Researcher: The target is a bacterial CoA-binding domain-containing protein, with this sequence: MTNMRYLFEPQSIAVIGASYDTAKIGYKVLENIVLSSYLHKVYPINPRGGEILGLQVFKTLEDINEPIDLAFIVIPAKLVFDAVKRCAEKGVKIALIITSGFSEVGNI

The starting binder is a nanobody, numbered sequentially along its chain: QVQLQESGGGLVQPGGSLRLSCAASGSDISIYTVGWYRQAPGKQREPVAISYEDGSTAYAEPVKGRFTISRDNAQNKVYLQMNSLKPEDTAVYYCWLNERGSDKGSWGQGTQVTVSS

Predicted structure:
Amino acid sequence: MTNMRYLFEPQSIAVIGASYDTAKIGYKVLENIVLSSYLHKVYPINPRGGEILGLQVFKTLEDINEPIDLAFIVIPAKLVFDAVKRCAEKGVKIALIITSGFSEVGNI
Amino acid sequence: QVQLQESGGGLVQPGGSLRLSCAASGSDISIYTVGWYRQAPGKQREPVAISYEDGSTAYAEPVKGRFTISRDNAQNKVYLQMNSLKPEDTAVYYCWLNERGSDKGSWGQGTQVTVSS
Repeated sequence: MTNMRYLFEPQSIAVIGASYDTAKIGYKVLENIVLSSYLHKVYPINPRGGEILGLQVFKTLEDINEPIDLAFIVIPAKLVFDAVKRCAEKGVKIALIITSGFSEVGNI
Repeated sequence: QVQLQESGGGLVQPGGSLRLSCAASGSDISIYTVGWYRQAPGKQREPVAISYEDGSTAYAEPVKGRFTISRDNAQNKVYLQMNSLKPEDTAVYYCWLNERGSDKGSWGQGTQVTVSS
């Protein structure tokens, strides 16, 4: 099983740092995924829980009882290391990091 | 406490058109993000069209150019104009709204759209 499959054909996507605010990157990433005709499970993650774009929001990565192929990490840079560590412990196959200022200027 | 009721579904031939309507009660839709979602048998519910408070809209790729979301804030209604309908558009269509920044949305009960010859 190659990493290209998990990137191009993920069977599940998590969005760590999903946002309720339509102006935030965490919302925009989620919006793009759900409007792209993605056929599989999307798991928005935010400690507040609730709902974003009609999707149940999980408070932590560990609350998701399914395998995660691809995770978007959309949180402040100082929190990214812990999020990557938790993705690894969860068995997430690929993590894509989109931090404020870094991804937008292309210095990943 | 917002309640949503969809109408306008039915059976239509491929290439036909339908207009779905969603009547909202209990709140003023002008302050909400509103949208239409659909769920085909055996599939997950998916977004179709979203209308934001600022007038901007977003559409799912399979419906771009064929479907148009609109609202009538004075009548407290949301519409979905569906043109050039295809068999793969067959689903239950749900009206949805969410207050900006809210962690809870409201759903209608759904209206069936069937596209078949």

Modeller: All structures and outcomes here are computed, and none has been confirmed by experiment.

Researcher: The first trial is D103Y. In the binder's CDR3, Asp103 lies against the target's Tyr20, Arg48 and Gly50, forming a salt bridge with Arg48 and a backbone hydrogen bond with Glu51.

Modeller: It is computed to be unfavorable, and the binder has no reliable placement. Giving up the negative charge beside Arg48 is a likely cause.

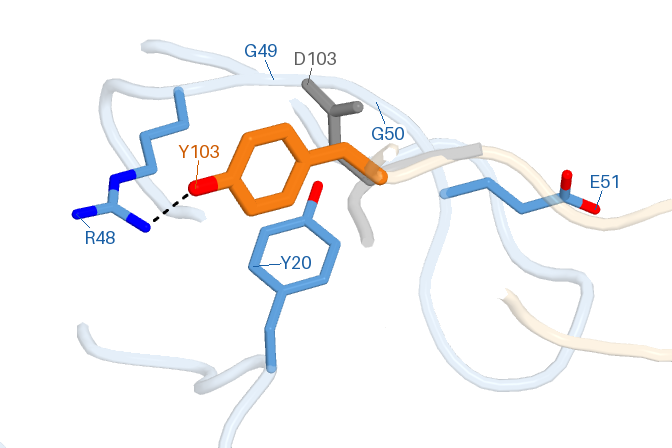
D103Y is shown near the target's Tyr20, Arg48 and Glu51, with the old side chain gray, the new one orange and target residues blue. Throughout, dashed lines are the polar contacts of just the one model drawn; the text goes by what most predictions agree on, which may be fewer bonds.

Researcher: What about S102K? This CDR3 serine only grazes the target's Tyr20, Arg48 and Glu51.

Modeller: That mutation is computed to be strongly unfavorable, leaving the binding position uncertain. A long, positive lysine may be repelled by Arg48.

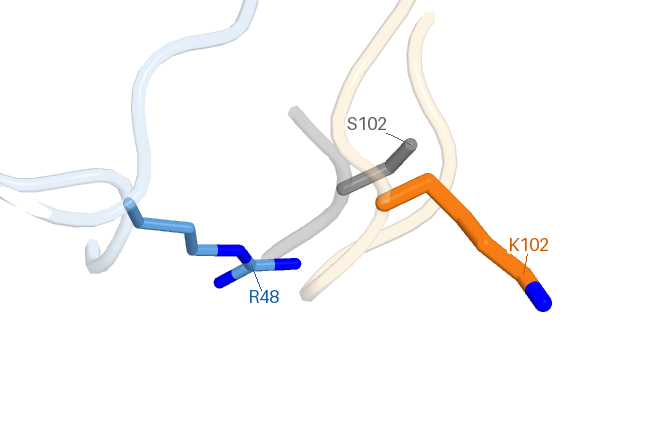
S102K is shown with the target's Arg48.

Researcher: And G105A, also in CDR3? The glycine's backbone hydrogen-bonds to the target's Glu51.

Modeller: This is computed to be favorable, making it the best design so far. The new methyl group rests against Glu51, and the binder's Gly101 gains a backbone hydrogen bond with the target's Tyr20, although framework Tyr37 and CDR3 Trp96 lose some contact. Alanine may help by steadying the loop.

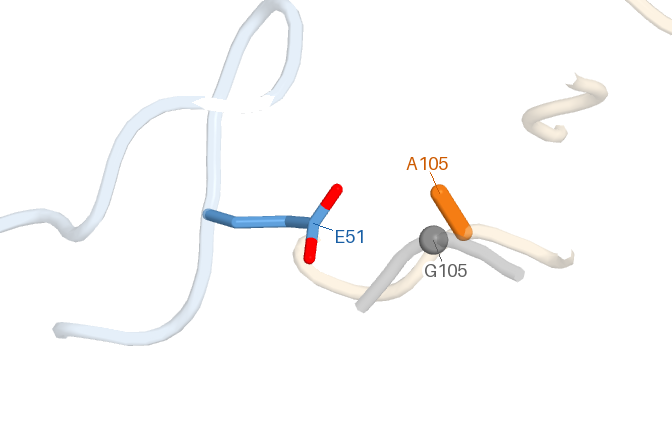
G105A is shown with the target's Glu51.

Researcher: With Ala105 kept, what does I50H do? Ile50, in CDR2, just brushes the target's Leu53.

Modeller: The change is computed to be very unfavorable, with no dependable arrangement of the complex. So faint a contact hardly explains that, though a polar ring may fit poorly near the leucine.

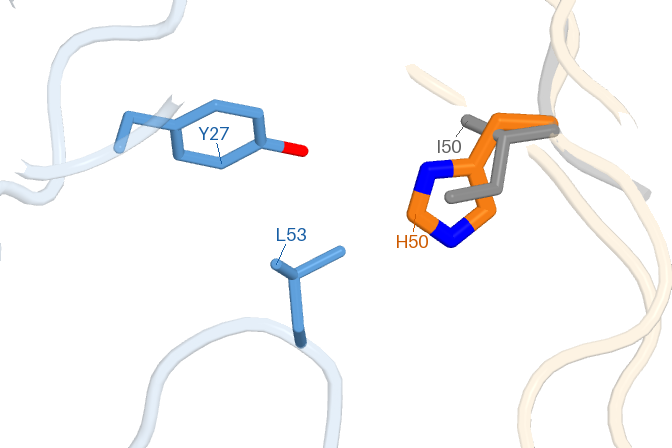
I50H is overlaid on the earlier design's pose, near the target's Tyr27 and Leu53.

Researcher: Next is Y52R in CDR2. Tyr52 lies against the target's Thr22 and Tyr27, and hydrogen-bonds to Tyr27 and Glu31 in a helix.

Modeller: Arginine is computed to be strongly unfavorable, and the binder's placement becomes unclear. Tyrosine offers a flat ring and a hydroxyl in a fixed geometry, which a flexible arginine probably cannot reproduce.

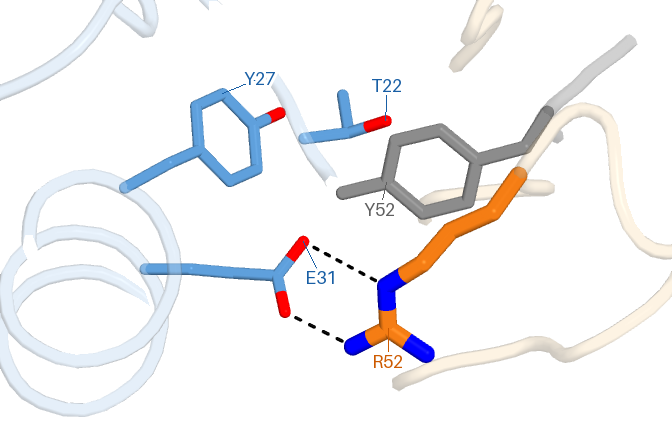
Y52R is shown with the target's Thr22, Tyr27 and Glu31.

Researcher: How about W96S? By now this CDR3 tryptophan makes only light contact with the target's Glu51, Leu53 and Gly54.

Modeller: It is computed to be favorable and joins G105A in the best design so far. Ser96 has no lasting target contact, but the binder's framework shifts its grip. Gln44 now touches the target's Leu55 and hydrogen-bonds to the backbone of Val42. Tyr37 regains the target's Gly54 while losing its hydrogen bond to Leu53, and Pro62 leaves the target's Ser37. Removing a bulky ring may let the framework settle more comfortably.

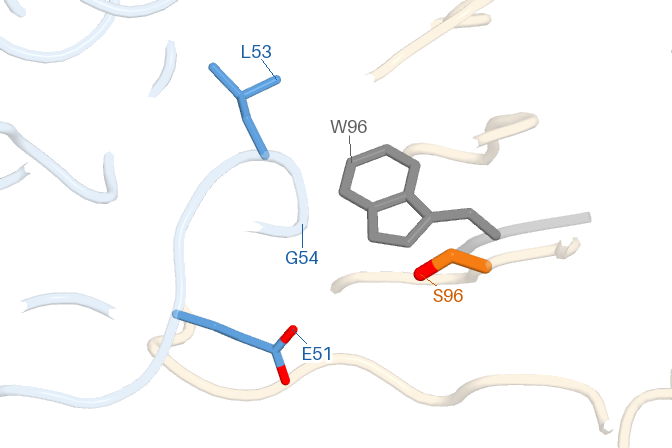
W96S is shown with the target's Glu51, Leu53 and Gly54.

Researcher: How does Y52R fare with Ser96 present? Tyr52 still meets the target's Thr22, Tyr27 and Glu31.

Modeller: Again it is computed to be highly unfavorable, without a well-defined complex. The framework's new contacts apparently cannot make up for the tyrosine.

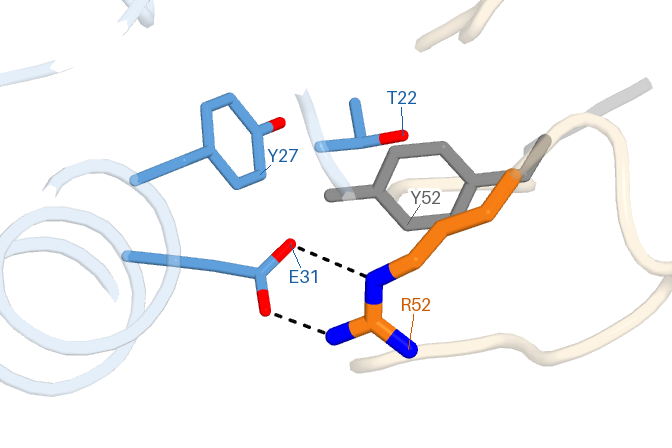
Y52R is shown beside the target's Thr22, Tyr27 and Glu31.

Researcher: And D103Y on this design? Asp103 touches the target's Tyr20, bridges to Arg48 and pairs backbones with Glu51.

Modeller: Here it is computed to be strongly unfavorable, and no trustworthy placement emerges. The missing charge probably matters, and the large ring may also crowd these target loops.

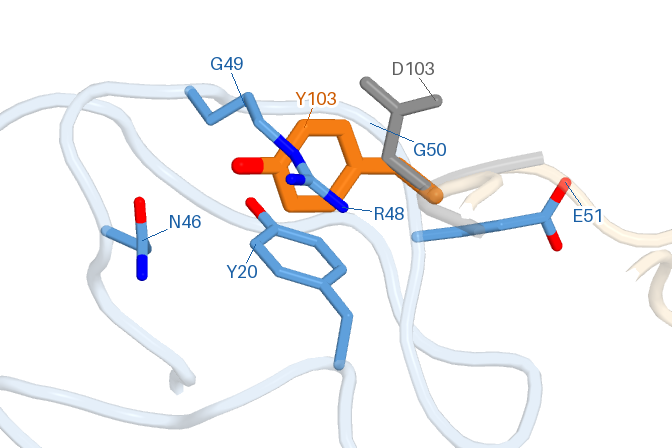
D103Y is overlaid on the earlier design's pose, near the target's Tyr20, Arg48 and Glu51.

Researcher: What if D103I replaces that same aspartate and its salt bridge?

Modeller: That too is computed to be very unfavorable. Ile103 touches the target's Tyr20, Arg48 and Gly50 and keeps the backbone bond with Glu51. However, the salt bridge disappears, as does the bond from the binder's Gly101 to Tyr20. Hydrophobic contact seems a poor substitute for the charge pair.

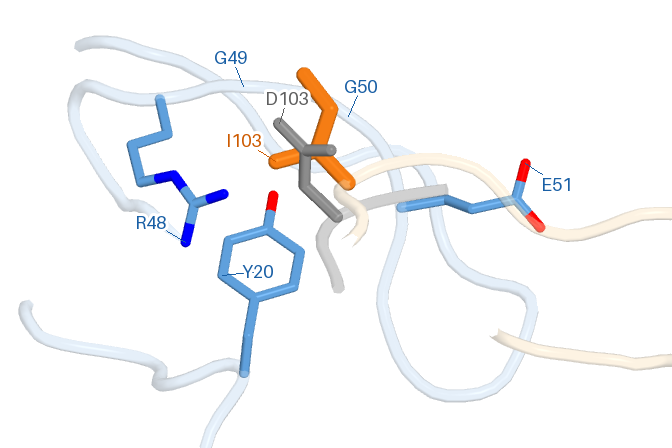
D103I is shown with the target's Tyr20, Arg48, Gly50 and Glu51.

Researcher: Take G101I, in CDR3. The backbone of Gly101 hydrogen-bonds to the target's Arg48 and to the backbone of Tyr20.

Modeller: The effect is computed to be strongly unfavorable, and the binder finds no convincing position. Isoleucine branches close to the backbone, so it may prevent the shape this loop needs.

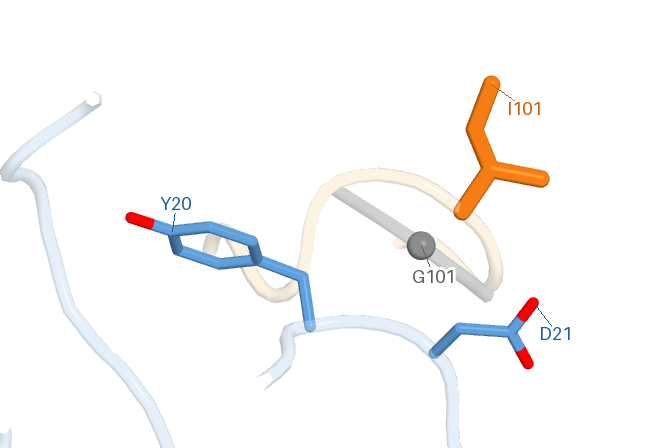
G101I is overlaid on the earlier design's pose, near the target's Tyr20 and Asp21.

Researcher: And G101N, at the same glycine between the target's Tyr20 and Arg48?

Modeller: It is computed to be about neutral, so Gly101 stays. Asn101 keeps the bond to Arg48 and touches the target's Asp21, while the Tyr20 bond goes and the binder's Arg100 loses its salt bridge with Asp21. Asparagine adopts glycine-like backbone angles more readily than isoleucine, which could explain the difference.

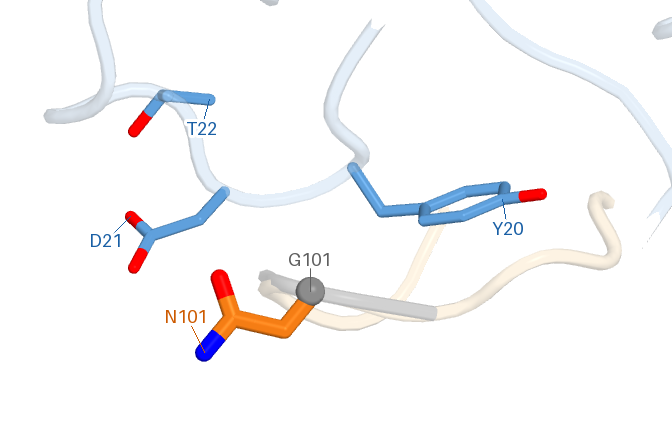
G101N is shown with the target's Tyr20, Asp21 and Thr22.

Researcher: What does Y52V do? The tyrosine's ring meets the target's Thr22 and Tyr27, with hydrogen bonds to Tyr27 and Glu31.

Modeller: Valine is computed to be highly unfavorable, leaving the complex poorly defined. It is probably too short to cover that surface, and its side chain cannot form hydrogen bonds.

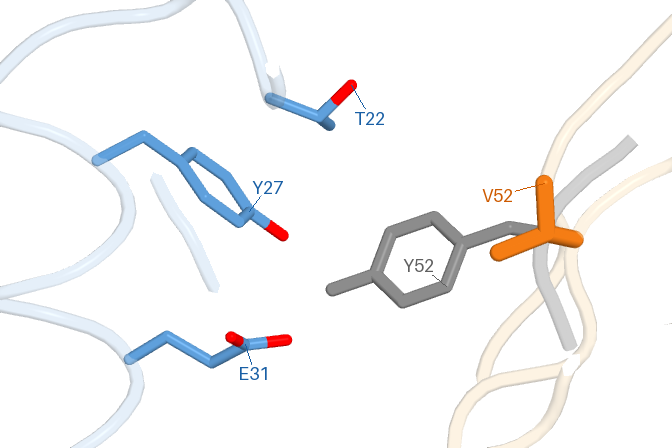
Y52V is overlaid on the earlier design's pose, near the target's Thr22, Tyr27 and Glu31.

Researcher: Then A58K, in CDR2? Ala58 scarcely reaches Glu31 and Leu35 on the target's helix.

Modeller: This mutation is computed to be favorable and enters the best design so far, alongside Ser96 and Ala105. Lys58 forms a salt bridge with Glu31 and lies against Leu35. Lysine seems to suit both neighbors, with a hydrocarbon stem for the leucine and a positive tip for the glutamate.

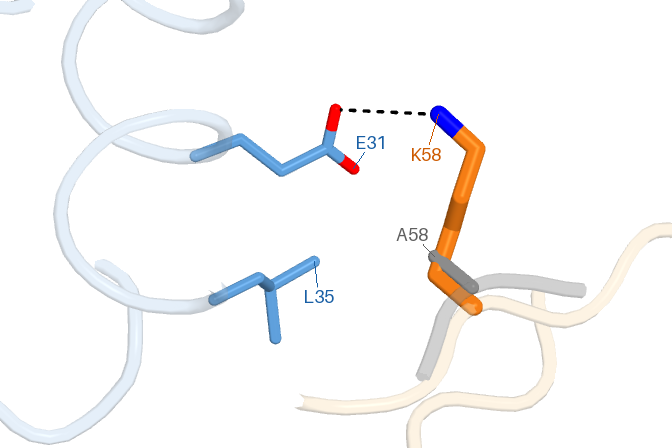
A58K is shown with the target's Glu31 and Leu35.

Researcher: How does K58I compare, replacing the lysine that bridges to Glu31 and touches Leu35?

Modeller: It is computed to be unfavorable, so Lys58 remains. Ile58 touches both target residues but forms no salt bridge, and the binder's Ala105 loses a backbone hydrogen bond to the target's Glu51. This suggests that the charge contributes beyond filling space.

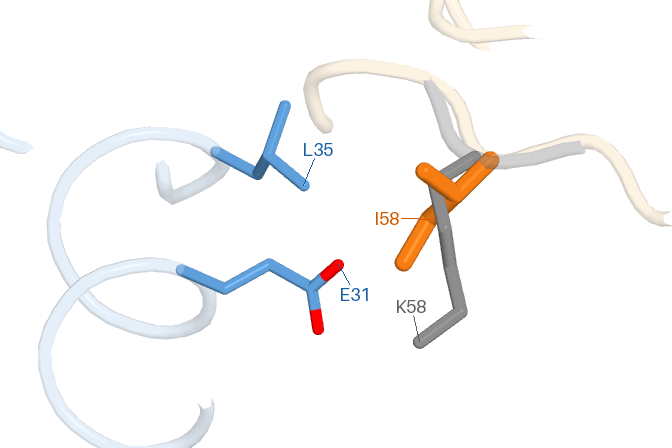
K58I is shown with the target's Glu31 and Leu35.

Researcher: What about D103T? Asp103 still holds its salt bridge to the target's Arg48 and its contacts with Tyr20 and Glu51.

Modeller: Threonine is computed to be unfavorable. It preserves contact with Tyr20 and Arg48 and the backbone bond with Glu51, but loses the salt bridge. Tyrosine, isoleucine and threonine all lack aspartate's charge, making that the likeliest shared cause.

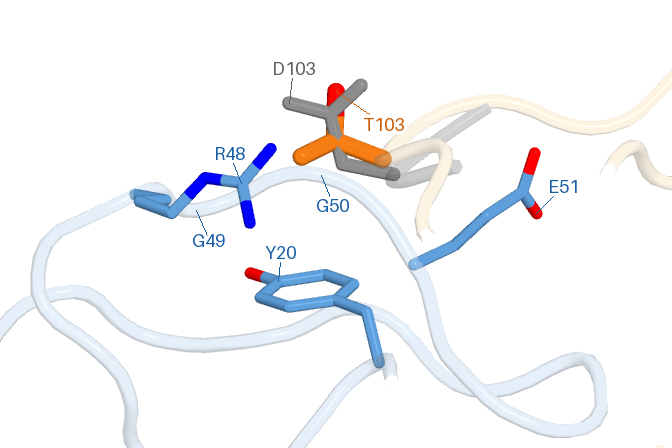
D103T is shown with the target's Tyr20, Arg48 and Glu51.

Researcher: And Y52R with Lys58 present? Tyr52 retains its contacts with the target's Thr22, Tyr27 and Glu31.

Modeller: The swap is computed to be strongly unfavorable. Arg52 does form a salt bridge with Glu31, but the Thr22 and Tyr27 contacts vanish, and the binder's Ala60 leaves the target's Leu35. A charge pair apparently cannot replace the ring's fit.

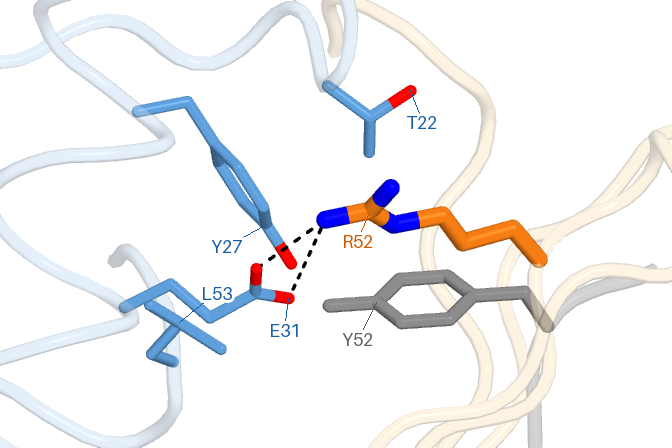
Y52R is shown with the target's Thr22, Tyr27, Glu31 and Leu53.

Researcher: Which design is best overall?

Modeller: The one carrying A58K, W96S and G105A. It is computed to be far more favorable than the start, with a confidently predicted interface.

Its sequence is: QVQLQESGGGLVQPGGSLRLSCAASGSDISIYTVGWYRQAPGKQREPVAISYEDGSTKYAEPVKGRFTISRDNAQNKVYLQMNSLKPEDTAVYYCSLNERGSDKASWGQGTQVTVSS

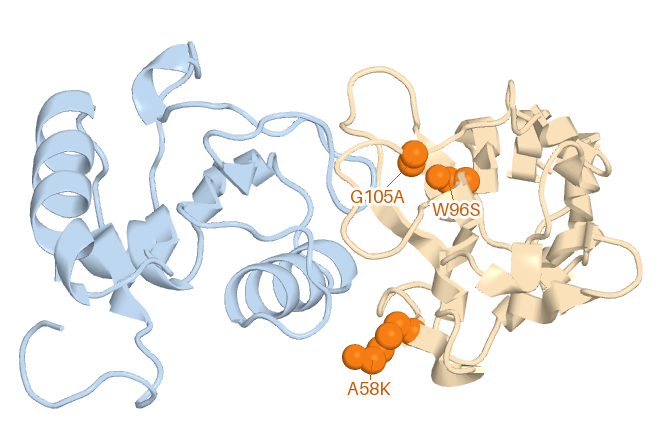
The final complex is shown with the target pale blue, the binder pale orange and the mutated side chains as orange spheres.

Researcher: What does this target want from a binder?

Modeller: In CDR2, the predictions favor tyrosine at 52, against the target's Thr22, Tyr27 and Glu31, and a long, positive side chain at 58, reaching Glu31 and Leu35. In CDR3, they favor aspartate at 103 to pair with the target's Arg48, alanine at 105 beside Glu51, a small serine at 96, and glycine or asparagine at 101.

The framework also carries much of the modelled interface, though no trial mutates it. The binder's Pro47, Ala60 and Glu61 meet the target around Leu35, and Tyr37 covers its Leu53 and Gly54. The binder's Gln44 reaches the target's Lys41, Val42 and Leu55, while Arg45 and Trp107 engage its Glu51 and Gly54.

The predictions argue against replacing Tyr52, removing the charge at 58 or 103, or introducing histidine at 50, isoleucine at 101 or lysine at 102. Overall, they favor opposite charges facing the target's Glu31 and Arg48, provided the aromatic contact with Tyr27 stays intact.